Client: My target is the Rv2525c-like glycoside hydrolase-like domain-containing protein from Actinoplanes, possibly just one domain of it.

Target sequence: MALSVFDRGIDYAGFRPHPITGPAAHGAKFVIRYSAGVGNTRHTTQWKLCGRDELHRLLRAGYDVIANSEWYESRVTEGAKAGTADGAADLAFWRERGLARGASIYVSWDEGQPDHHRHGRLAAYLAAYQRALNGHYHVDLYAGDVAIADMRARGLIRYGWRAMADAWSDNGHFFKPGADWRDHAAKVRQVSAAHLWQNGNRWFEGQADEDVILRLPVGSHREAASAGHPSLRPDPVR

Starting 77-residue minibinder: MSLEEMAKILAEIILKEFRKEVNSNLKGKEAIQAFYKWFKKRYNEVVEYLKKLGYSESEIDHILDLFSELAYERLRQ

What is the site like?

Consultant: It spans target loops and helices, with aromatic F15 and W47 and a charged patch comprising R52, D53, E54 and R57. The binder meets it with helices 2 and 3. All structures and binding changes here are computed predictions, not measurements.

Client: What does K29R do?

Consultant: It ranks about the same, so the start remains the parent, the best design so far. Lysine or arginine, this helix 2 residue rests against target E205.

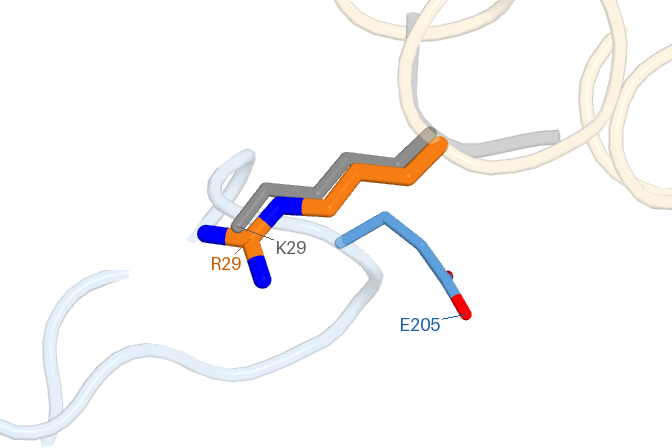
K29R near target E205, with the old side chain gray, the new one orange and the target's residues blue. These views use one predicted model apiece and draw its polar contacts as dashes; the discussion ignores those that don't recur across predictions.

Client: And D61V?

Consultant: That ranks far worse. On helix 3, D61 forms salt bridges with target R16 and R57 and hydrogen bonds to the backbone of D53 and E54. Valine's side chain can do neither, which may be why the mutant cannot be placed reliably.

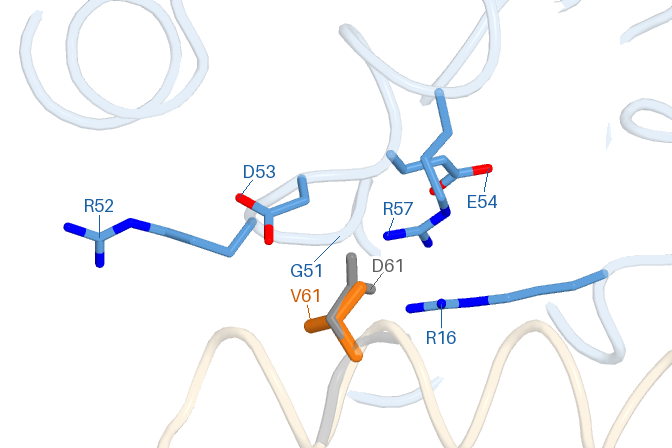
D61V laid onto the parent's pose, near target R16, D53, E54 and R57.

Client: What about D61R?

Consultant: It also ranks far worse, with no dependable binding mode. A positive charge facing the target arginines that paired with aspartate would plausibly be repelled.

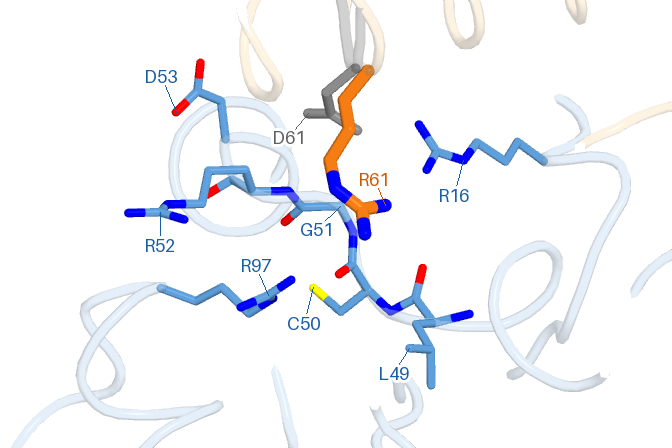
D61R laid onto the parent's pose, near target R16, R52 and D53.

Client: How does Y36M/R76Y fare?

Consultant: The pair ranks far worse, and its placement is uncertain. In the parent, Y36 on helix 2 touches target F15 and Q207, while R76 on helix 3 has no lasting contact. I suspect the lost ring at 36, but neither mutation is isolated.

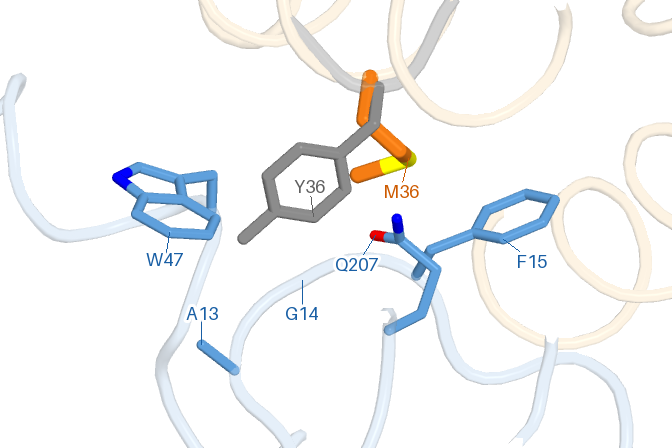
Y36M beside target F15, W47 and Q207.

Client: What about K40E/D65I?

Consultant: It ranks roughly level and is not kept. Binder residue 40, on helix 2, touches target W47 either way. On helix 3, residue 65 trades target I20 and a salt bridge with R57 for contact with R16. Binder H62 gains target R57, while D61 loses its bonds to target R16 and D53. Gains and losses may cancel.

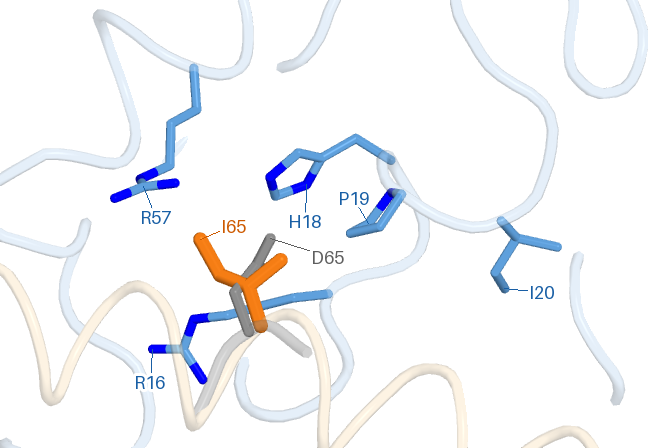
D65I near target R16, I20 and R57.

Client: And K40E/N44H/D65E?

Consultant: This mutant ranks better and becomes the parent. E40 still touches target W47. H44, on helix 2, stays against target H43 but swaps a hydrogen bond to its backbone for one to Q46. E65 keeps the salt bridge to target R57 and reaches R16 and E54, despite E54's like charge. Binder D61 shifts its bonding from target R16 and D53 to the R52 backbone. Keeping an acid at 65 may help, but its effect cannot be separated from the others.

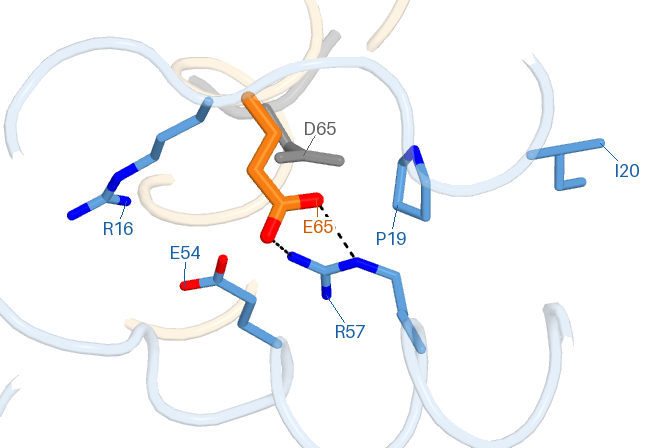
D65E near target R16, E54 and R57.

Client: What happens with S68D/Y72V?

Consultant: It ranks far worse, without a trustworthy pose. On the parent's helix 3, S68 hydrogen bonds to the backbone of target R16, and Y72 lies against target F15, F204 and E205, hydrogen bonding to E205. Aspartate may crowd a snug spot, and valine probably cannot span the ring's contacts. Either could be responsible.

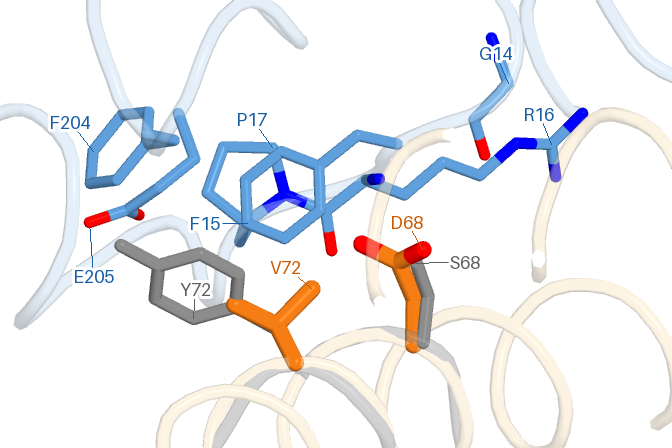
S68D/Y72V laid onto the parent's pose, near target F15, R16, F204 and E205.

Client: And Y36H/Y43D?

Consultant: This too ranks far worse, and where it would sit is unclear. Both tyrosines are on helix 2, Y36 meeting target F15 and Q207, and Y43 meeting target Q46 and W47. Smaller, more polar replacements likely cover that aromatic surface poorly.

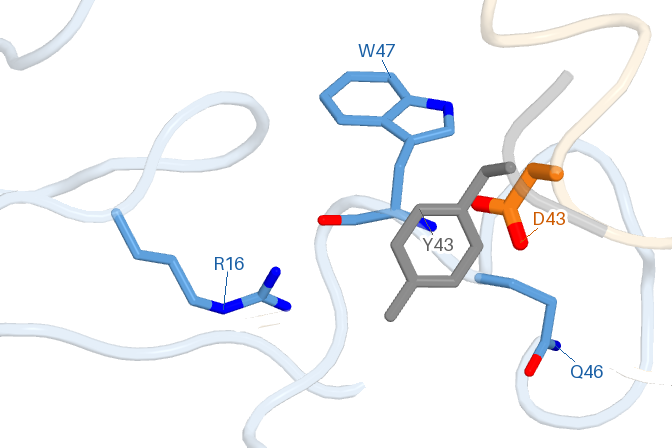
Y43D near target Q46 and W47.

Client: How about D61K/Y72F?

Consultant: It ranks far worse, with no convincing placement. Lysine replaces the acid bonded to the backbone of target R52, and phenylalanine lacks the hydroxyl for bonding to target E205. The earlier D61 mutants suggest lysine could suffice, so Y72F cannot be judged alone.

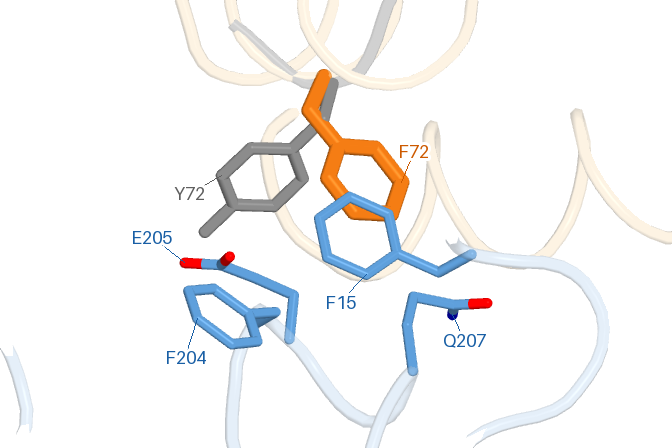
Y72F laid onto the parent's pose, near target F15, F204 and E205.

Client: What does E65K do?

Consultant: The charge reversal ranks far worse and leaves the pose unresolved. E65 pairs with target R57. Since the mutant containing I65 loses that bridge yet holds its rank, repulsion from target R57 and R16 seems likelier than the missing bridge alone.

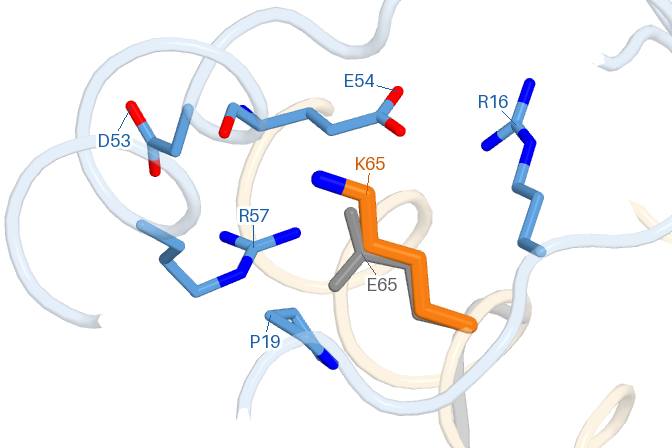
E65K laid onto the parent's pose, near target R16, E54 and R57.

Client: And I32L/H44Q?

Consultant: Together they rank better, and both carry forward. On helix 2, L32 keeps isoleucine's contacts with target E205 and Q207 and adds F15. Q44 still touches target H43 but loses the Q46 hydrogen bond. Binder F35 gains target F15 and W47, though some other contacts lapse, including binder E40's with W47. Better aromatic coverage may explain the gain.

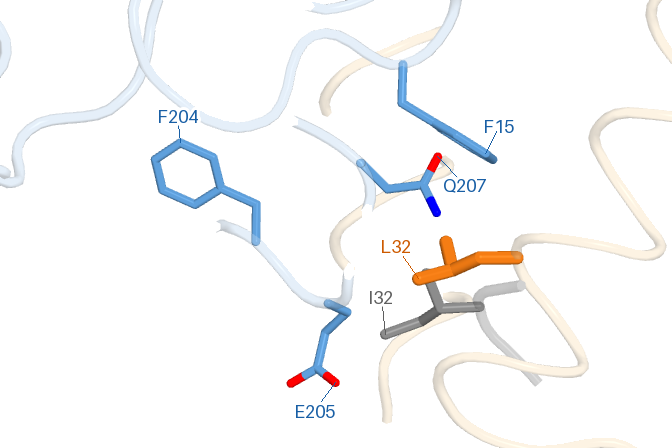
I32L beside target F15, E205 and Q207.

Client: What about F39Y?

Consultant: It ranks far worse. Either ring on helix 2 meets target W47, but binder Y36 loses a hydrogen bond to the target's G14 backbone, and D61 loses packing against target R52. Perhaps the added hydroxyl fits poorly and shifts the interface.

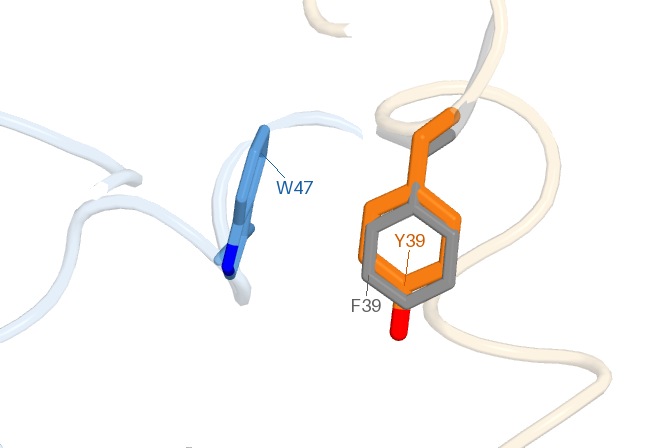
F39Y beside target W47.

Client: How does Y36T/K41Q/D61Q do?

Consultant: The trio ranks far worse. T36 keeps target W47 but gives up A13, G14 and F15. Residue 41, on helix 2, only grazes target T44 either way. Q61 loses the salt bridge and backbone hydrogen bond to target R52. The losses at 36 and 61 are the likely causes, in unknown shares.

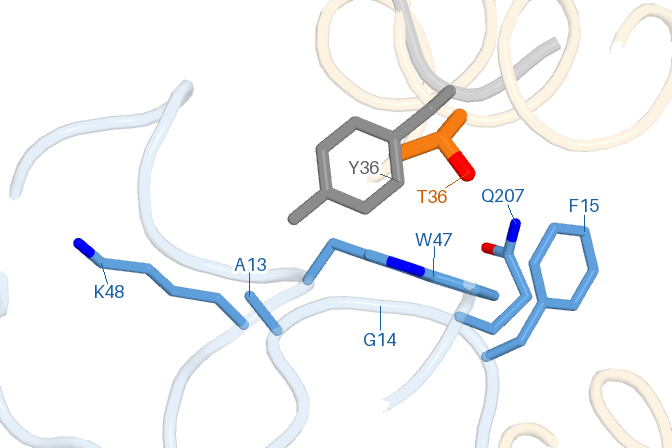
Y36T near target A13, G14, F15 and W47.

Client: And E57L?

Consultant: Leucine ranks better, giving a new parent. On helix 3, E57 forms a salt bridge with target R52 but also sits near target E96. L57 keeps contact with R52 without the charge, so relief from repulsion may outweigh the lost bridge.

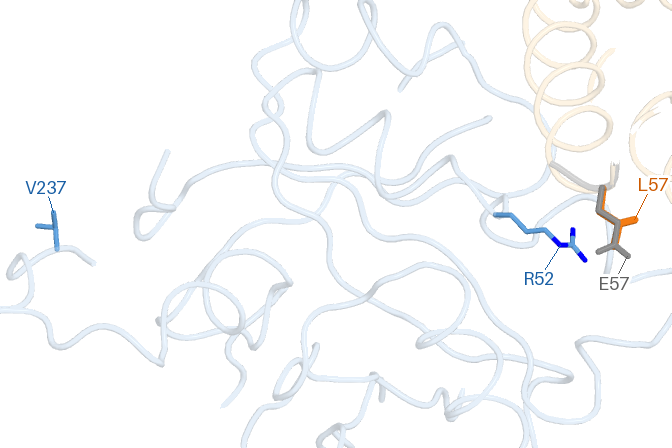
E57L near target R52 and V237.

Client: What does A71E do?

Consultant: It ranks far worse. A71 on helix 3 nestles against target F15, whereas glutamate finds no stable partner. Binder L32 and F35 lose F15 too, and F35 loses W47, despite gains elsewhere. A larger, charged side chain probably disrupts this hydrophobic cluster.

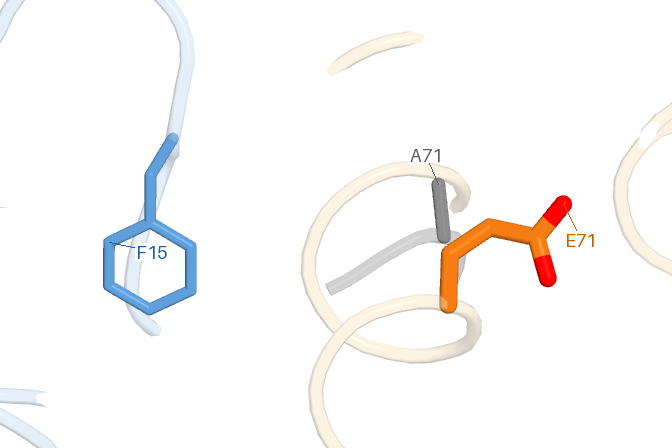
A71E beside target F15.

Client: And Q44H?

Consultant: Restoring histidine ranks better and is kept. Both residues touch target H43, but H44 adds a hydrogen bond to it, and binder Y72 gains one to the backbone of target F204. This hints that I32L drove the earlier paired gain, although the background now differs.

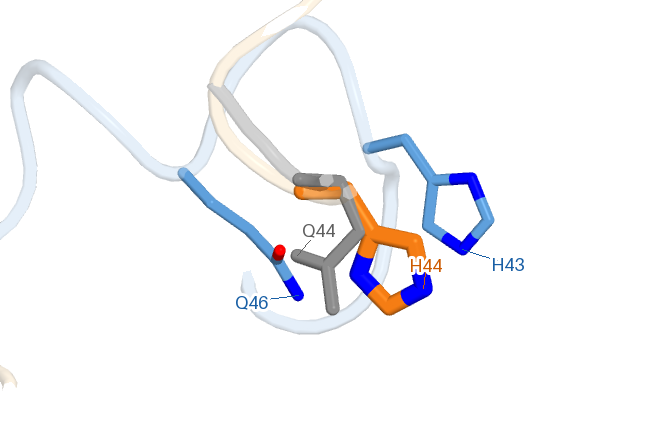
Q44H near target H43 and Q46.

Client: Which design is best overall?

Consultant: That one, carrying I32L/K40E/N44H/E57L/D65E. It ranks far better than the start, and its interface is predicted with confidence.

Final sequence: MSLEEMAKILAEIILKEFRKEVNSNLKGKEALQAFYKWFEKRYHEVVEYLKKLGYSLSEIDHILELFSELAYERLRQ

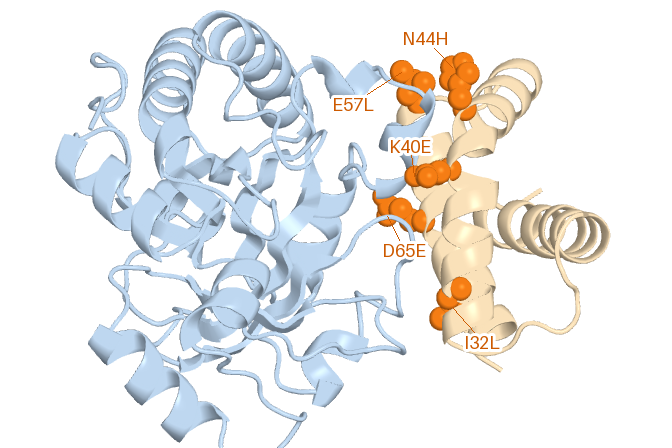
The final complex, with the target pale blue, the binder pale orange and side chains that differ from the start as orange spheres.

Client: So what does this target want?

Consultant: The predictions favor hydrophobic cover over target F15 and W47, supplied by binder L32, aromatic F35, Y36, F39, Y43 and Y72, and small A71. They favor aspartate at binder 61 facing target R52, with glutamate at 65 suiting target R57. At binder 57 they prefer leucine to glutamate, and at 44 a histidine that hydrogen bonds to target H43. Small, polar S68 adds bonds to target G14 and W47.

They argue against replacing binder D61, placing a positive charge at 65, adding a hydroxyl at 39 or putting glutamate at 71. Shrinking the interface tyrosines also looks costly, though that evidence comes only from combined mutations.